Mutating a nanobody against a phosphotyrosine protein phosphatase I domain

The target is a phosphotyrosine protein phosphatase I domain-containing protein from Candidatus Uhrbacteria bacterium.

Target sequence: MGMKILTMCAFGKNRSRYLAEYLEKKGYDTDFAGVCQDHDEVQEKIDVADVIIAVHPDIKEQLQLWYDVKQKMIIGLNVEDRPEVVLPEGKTLDGEAWGDFQEKEVYPKLIKDIEERLK

Starting nanobody, numbered sequentially along the chain: QVQLQESGGGSVQAGGSLKLSCAASGRGFRINPMGWFRQAPGQDREFVATIGKRGSTRYADSVKGRFTISRDNAKNTGYLQMNSLKPEDTAVYYCAALVIIPTPSGRSEDYWGQGTQVTVSS

The two are predicted to dock like this:
């Protein structure tokens, strides 16, 4: 029986889902969640996880602030997905442009960061 | 855009009780967990209790059995009933909430109240 990995982002829809699916294809037992999802449901996923991967330092801080993480290992990545933070000041994205930004800029960095941690 | 306002602090003798309230106001937000934290002079802010949107609770060991957190989602208000108070409970008590900000990328932020003083005399 392998280690259960929980990936965490803000809403459980993009970064954490993508990363969990990537790791599952590599043979890991994974789940995903967001710190802003239903608190009881997220806590249950935390309780059964052996390792938590937080995709951003802010997510790691919110996880430790709001949830009972006890002694679990928390791996912190540094992957920002907000266009207004990554792109030139004042620029925001919506619709398909936001989705393209996730696919082209965010997810590849997420994979790069996790692969460096798996070495 | 979101404001948290504590009330109910004050002075009480050891063994007494107080009930704190935390009202959230503003527009265009959702609150997930609410919580209470406290800070005594010269110390770091410490966790007291949290309550999830559907009512799950977690307490610091130092307050278990004495404090009860609750919330009224219709009023966006959280409460902390503090019983059997001790001088060690003296601190500024802060309400906090994890607030969801509706943007395409989705953001969450921790919002904090200004704090309310609780003083427990022996």
């Amino acid at each position: 029986m392998g280690m259960k990995i929980l990936t965490m982002c803000a809403f459980g829809k993009n970064r954490s889902r993508y990363l969990a699916e990537y790791l599952e294809k590599k043979g890991y037992d994974t789940d995903f969640a967001g710190v802003c999802q239903d608190h009881d449901e997220v806590q249950e996923k935390i309780d059964v996880a052996d390792v938590i991967i937080a995709v951003h330092p802010d997510i790691k801080e919110q996880l430790q602030l709001w949830y009972d993480v006890k002694q679990k290992m928390i791996i912190g990545l540094n992957v920002e997905d907000r266009p207004e933070v990554v792109l030139p000041e004042g620029k925001t994205l919506d619709g398909e442009a936001w989705g393209d930004f996730q696919e082209k800029e965010v997810y590849p960095k997420l994979i790069k960061d996790i692969e460096e941690r798996l070495k | 855009q979101v404001q948290l306002q504590e009330s109910g602090g004050g002075s009480v003798q050891a063994g007494g009780s107080l009930k704190l309230s935390c009202a959230a106001s503003g527009r265009g937000f959702r609150i997930n967990p609410m919580g209470w934290f406290r800070q005594a002079p010269g110390q770091d802010r410490e966790f007291v209790a949290t309550i999830g949107k559907r009512g799950s609770t977690r307490y610091a060991d130092s307050v278990k059995g004495r404090f009860t957190i609750s919330r009224d989602n219709a009023k966006n208000t959280g409460y902390l009933q503090m019983n059997s108070l001790k001088p060690e409970d003296t601190a500024v008590y802060y309400c906090a909430a994890l607030v969801i900000i509706p943007t395409p990328s989705g953001r969450s932020e921790d919002y904090w109240g200004q704090g309310t003083q609780v003083t427990v005399s022996s």

All structures and outcomes here are computed predictions, not assay measurements.

Q: Does T50K/R54Y improve the binder's predicted affinity for the target?

A: No, predicted affinity drops. In CDR2, K50 keeps threonine's contact with target W66 and adds hydrogen bonds to that residue's backbone and to target H39. Y54 still touches target D38 but cannot form arginine's salt bridge. Losing the charge pair may outweigh the new bonds, though neither mutation is tested alone. The starting nanobody remains the parent sequence.

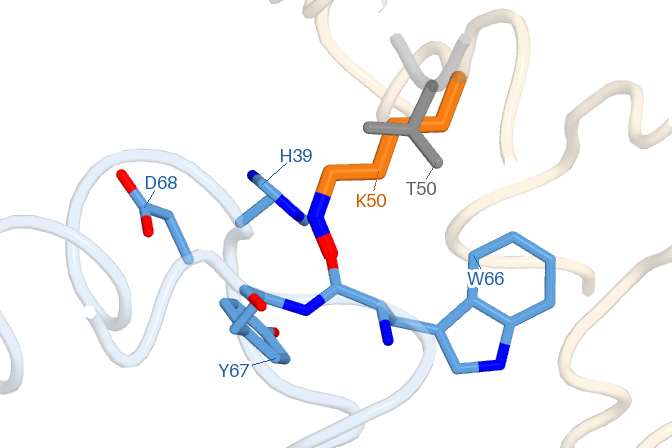
T50K near target H39, W66, Y67 and D68, with the old side chain gray, the new one orange and target residues blue. Here and below, any dashes link polar atoms that lie close in one sampled model; the text follows the consensus of the predictions, so the two can differ.

Q: Does T50L/A96R weaken or strengthen the modelled association?

A: It weakens it greatly and is discarded. Binder T50 and A96 both rest against target W66, and the mutant cannot be placed reliably. Larger side chains may crowd the tryptophan.

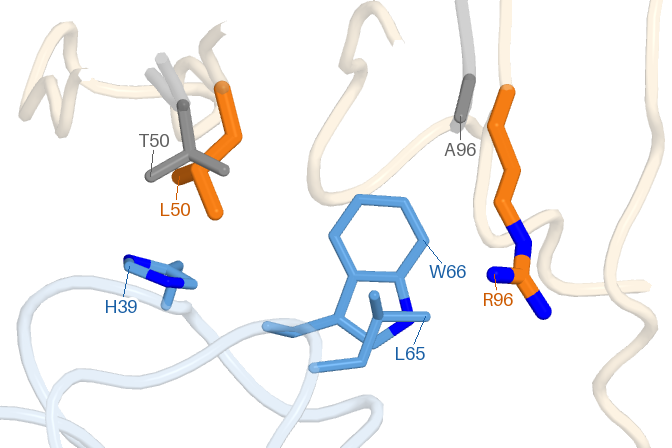
T50L/A96R near target H39, L65 and W66.

Q: Is G106E predicted to be affinity-enhancing, affinity-reducing or affinity-neutral?

A: Affinity-neutral, so glycine stays. In CDR3, G106 grazes target F11, whereas glutamate lies against it and forms a salt bridge with target K13. The cost of stripping water from the charges may cancel the benefit.

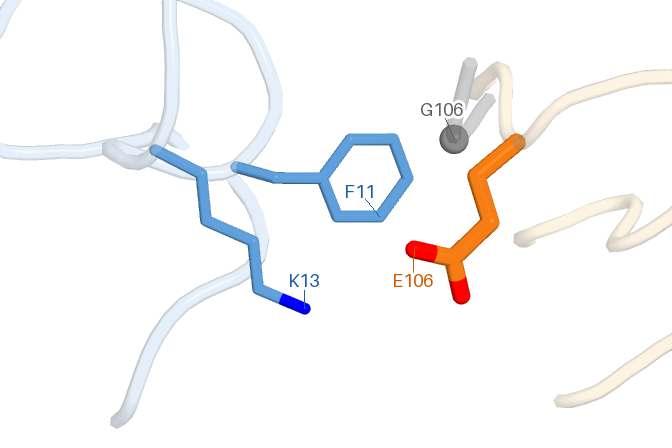
G106E near target F11 and K13.

Q: Is S56L/R58M expected to bring a gain of affinity?

A: No, it sharply reduces predicted affinity and is dropped. In the parent sequence, S56 hydrogen-bonds to target D40 and R58 contacts target D68. The mutant has no dependable binding geometry, perhaps because hydrophobic side chains suit these acidic neighbours poorly.

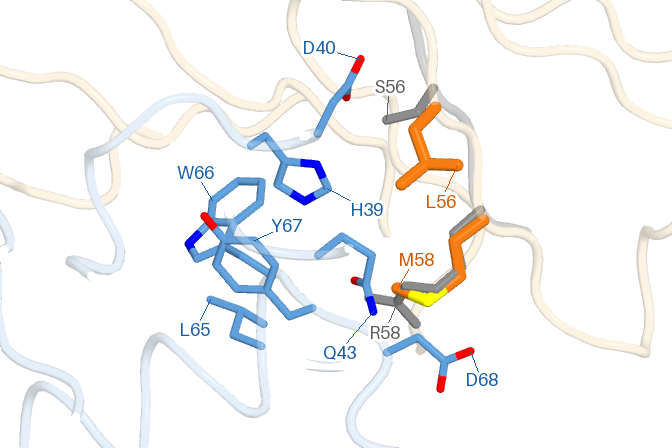
S56L/R58M near target H39, D40, W66 and D68.

Q: Is the G35K/S105T design predicted to bind the target worse?

A: Yes, far worse, so the parent sequence stands. Binder G35 skims target W66, while S105 sits against target P83 and W98. No trustworthy complex emerges after mutation. Lysine may not fit in glycine's place, but either change could be responsible.

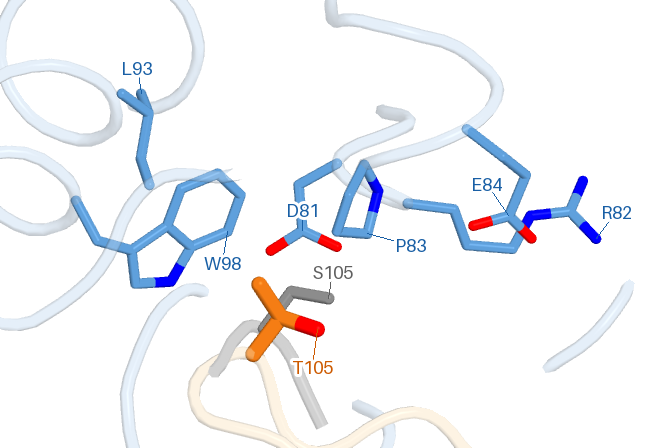
S105T near target P83, E84 and W98.

Q: Does I100V/S108P improve predicted affinity?

A: Yes, it improves, and both CDR3 mutations join the parent sequence. V100 retains isoleucine's contacts with target F11 and C36. Where S108 only brushes the target, proline nestles against target A10, F11, V35 and C36, and its backbone hydrogen-bonds to target Q62. Binder S105 loses target W98. A rigid ring plausibly suits this largely nonpolar patch, although the gain belongs to the pair.

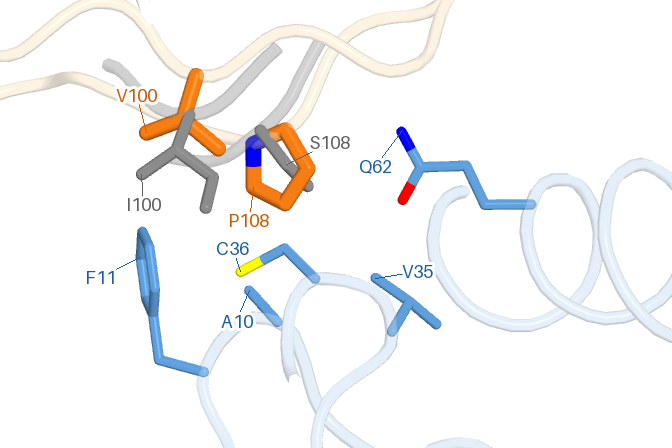
I100V/S108P near target A10, F11, V35, C36 and Q62.

Q: Does G35P/A97Y weaken or strengthen the computed association?

A: It weakens it severely and is set aside. Binder G35 and A97 make only glancing contact with target W66, and the mutant's placement is uncertain. Proline's backbone constraint or tyrosine's bulk could distort the binder itself.

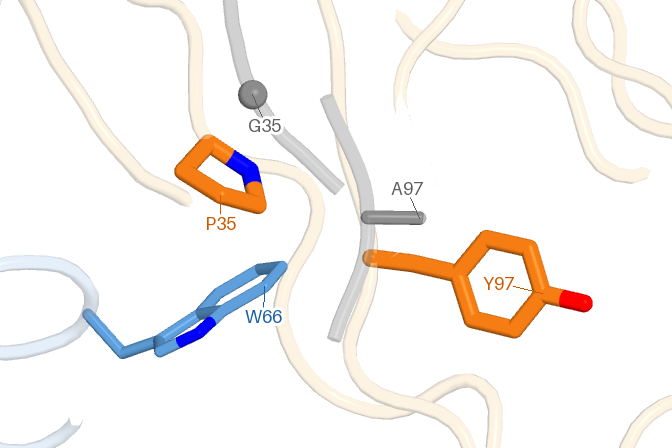
G35P/A97Y near target W66.

Q: Is T50W/A96L modelled as affinity-enhancing, affinity-reducing or affinity-neutral?

A: Strongly affinity-reducing, and it is not kept. Enlarging these two neighbours of target W66 again leaves no reliable complex. Neither replacement is charged, which makes crowding the likelier shared explanation.

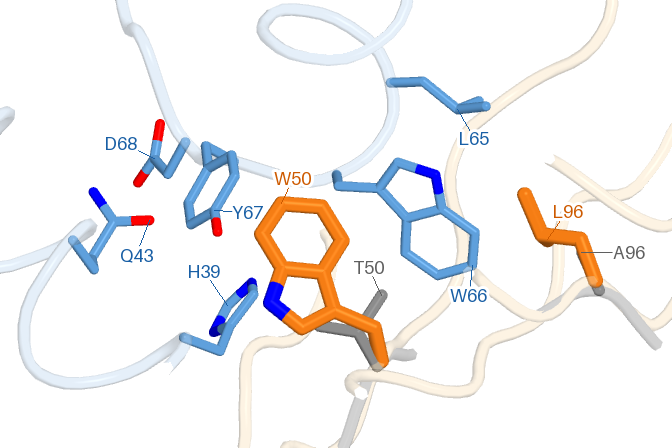
T50W/A96L near target H39, L65 and W66.

Q: Is G52S a predicted gain-of-affinity mutation?

A: Yes, and it enters the parent sequence. In CDR2, glycine hardly reaches target H39, whereas serine presses against it and hydrogen-bonds to target D40. Binder R54 also gains contact with that aspartate, while L98 loses target Q62. A small polar side chain appears to fill unused space.

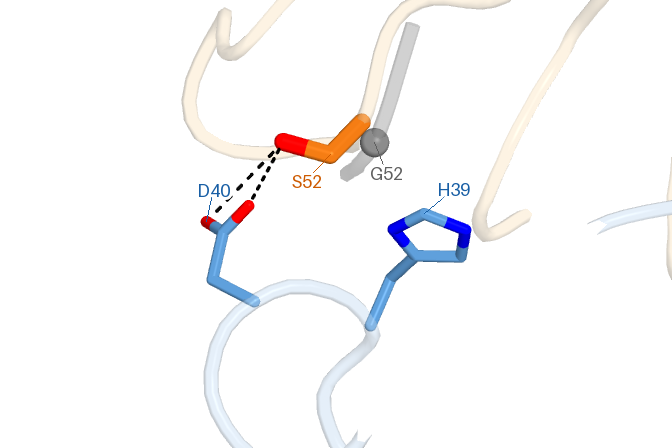
G52S near target H39 and D40.

Q: Is the R107Y/D110N design expected to bind worse?

A: No, better, and both CDR3 mutations are carried forward. R107 holds a positive charge close to target R82. Tyrosine instead contacts target A10, F11, D81, R82 and P83, hydrogen-bonding to D81. N110 preserves aspartate's contact with target L65 and hydrogen bond to target W66, and binder L98 regains target Q62. Reduced repulsion and broader packing may help, but the mutations' contributions cannot be separated.

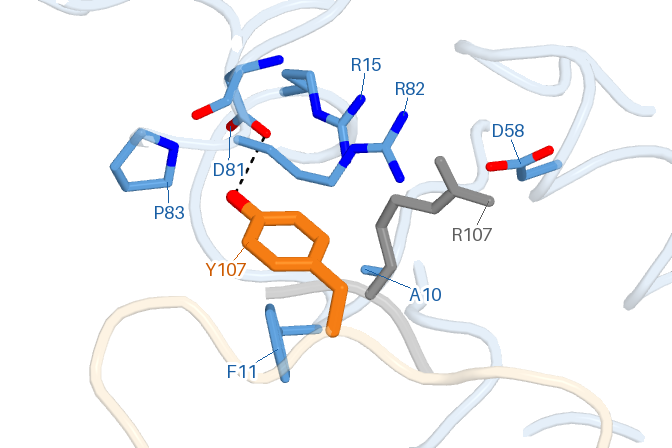
R107Y near target A10, F11, D81, R82 and P83.

Q: Does S52Y/A96F improve computed affinity?

A: No, it drops steeply, leaving the parent sequence unchanged. Binder S52 fits against target H39 and D40, and binder A96 against target W66. With aromatic rings at both positions, no convincing arrangement is found, possibly for lack of room.

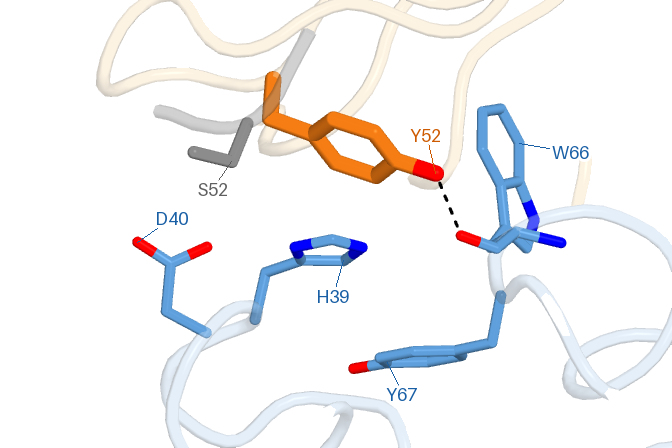
S52Y near target H39, D40, W66 and Y67.

Q: Does P33N/S105T weaken or strengthen the predicted association?

A: It does neither and is not adopted. In CDR1, N33 keeps proline's contact with target W66 but loses target H39. Binder S52 loses its hydrogen bond to target D40, R54 its contact there, and F37 its contact with target W66, so these seem dispensable. Serine and threonine at binder position 105 both just graze target E84. This tolerance hints that G35K drives the loss in G35K/S105T.

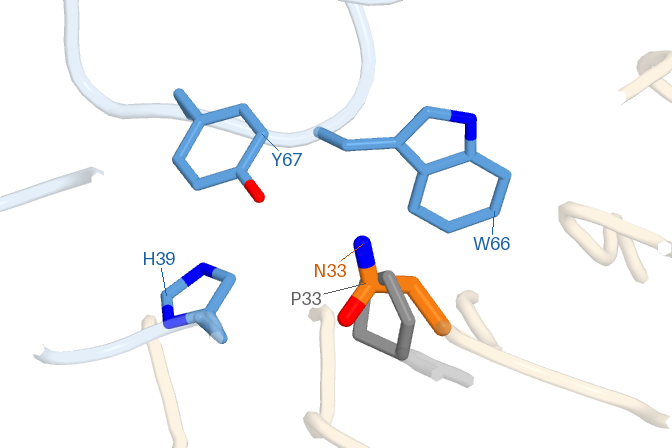
P33N near target H39, W66 and Y67.

Q: Is P33N/G106P predicted to be affinity-enhancing, affinity-reducing or affinity-neutral?

A: Affinity-enhancing, and it becomes the parent sequence. N33 keeps target W66, with the same losses as before. P106 settles against target F11, which glycine scarcely reaches. Binder V100 regains target F11, P104 meets target E84, and N32 hydrogen-bonds to the backbone of target C36. Comparison with P33N/S105T points toward G106P. Since G106E also reaches target F11 without benefit, loop stiffening may be what matters.

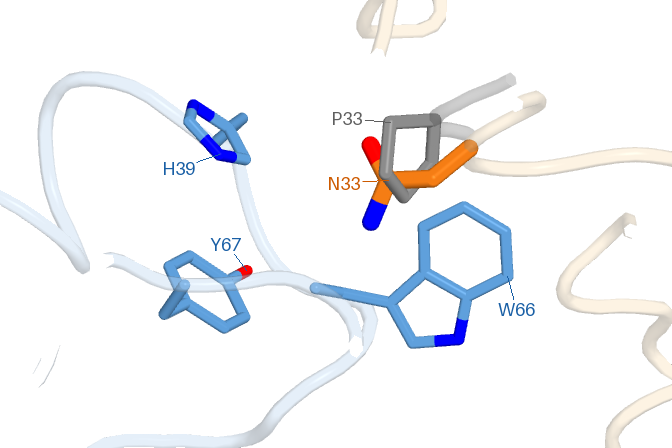
P33N near target H39, W66 and Y67.

Q: Is L98Y/P104Y expected to bring a gain of affinity?

A: No, it reduces predicted affinity and is dropped. Y98 adds target V35 and C36 to leucine's contacts with target Q62 and W66, but Y104 gives up proline's hold on target E84 and T92. Although binder R58 and Y107 gain contacts, V100 and P106 leave target F11, and N32 loses its hydrogen bond. Either mutation may shift CDR3 unfavorably.

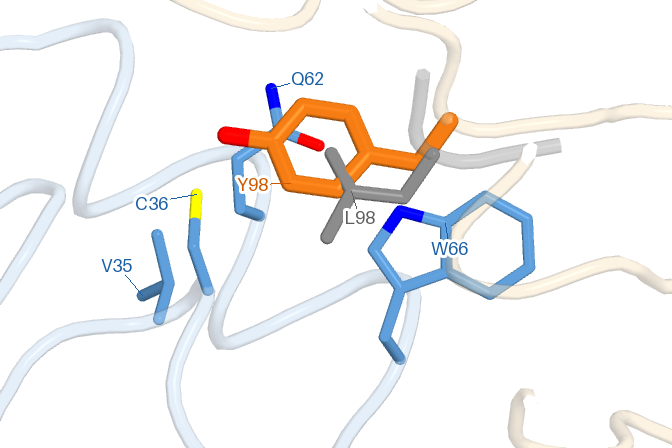
L98Y near target V35, C36, Q62 and W66.

Q: Is the R58L/L98I design predicted to bind worse?

A: Yes, much worse, so the parent sequence stays. L58 only skims target D68, where arginine rests, and I98 keeps target W66 but loses target Q62. Binder P104 loses target E84, while N32 gains packing against target C36. These modest changes do not fully explain so large a drop.

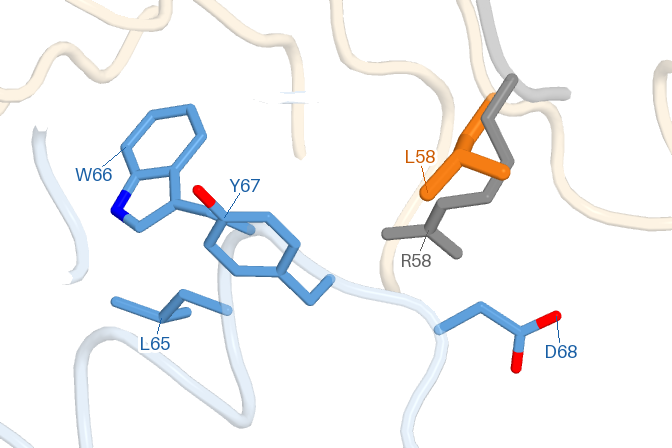
R58L near target W66, Y67 and D68.

Q: Does R58Y improve modelled affinity?

A: No, it is steady, and arginine is retained. Tyrosine trades contact with target D68 for hydrogen bonds to target H39 and D40, while binder Y107 gains one to target R82. Position 58 apparently needs no positive charge if polar contacts compensate.

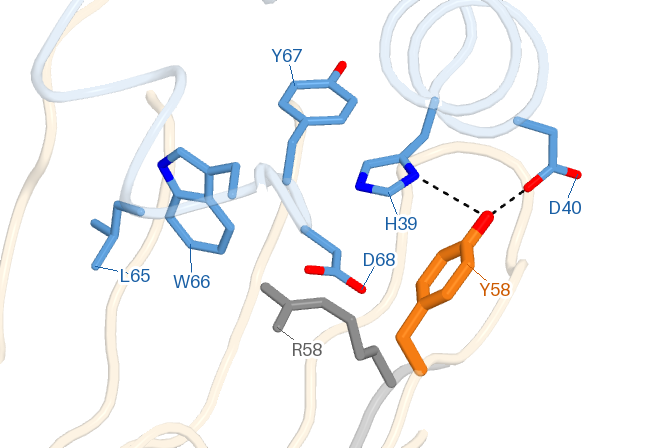
R58Y near target H39, D40 and D68.

The best design carries P33N/G52S/I100V/G106P/R107Y/S108P/D110N. It is predicted to bind far better than the starting nanobody, with a confidently modelled interface.

Final sequence: QVQLQESGGGSVQAGGSLKLSCAASGRGFRINNMGWFRQAPGQDREFVATISKRGSTRYADSVKGRFTISRDNAKNTGYLQMNSLKPEDTAVYYCAALVVIPTPSPYPENYWGQGTQVTVSS

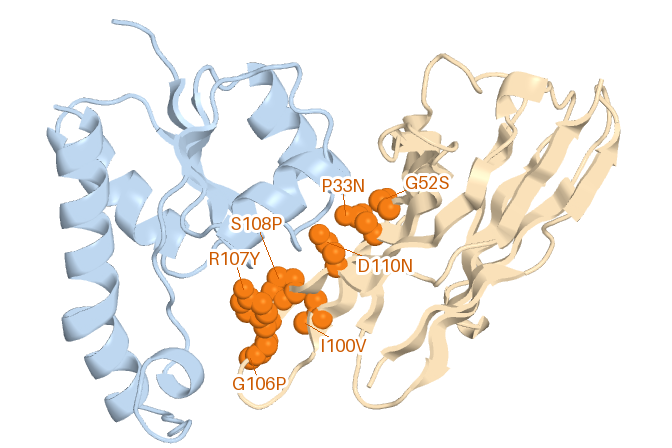
The final complex, with the target pale blue, the binder pale orange and the mutated side chains as orange spheres.

The predictions favor a close fit around target L65 and W66: small residues at binder T50 and A96, hydrophobic ones at F37, L98 and W112, and a hydrogen-bond acceptor at 110. Facing target D38, H39 and D40, they favor a polar CDR2, with small S52, positive R54 and hydrogen-bonding S56. Either arginine or tyrosine serves at binder position 58.

In CDR3, the favored design sets V100, P106 and P108 against target F11 and hydrogen-bonds S105 to target E84. Uncharged Y107 lies beside target R82 and, in the final complex, hydrogen-bonds to target D58. Judging from paired mutations, the predictions disfavor bulk at binder positions 50, 52 and 96, replacing G35 or L98, and stripping CDR2 of its salt bridge or polar contacts.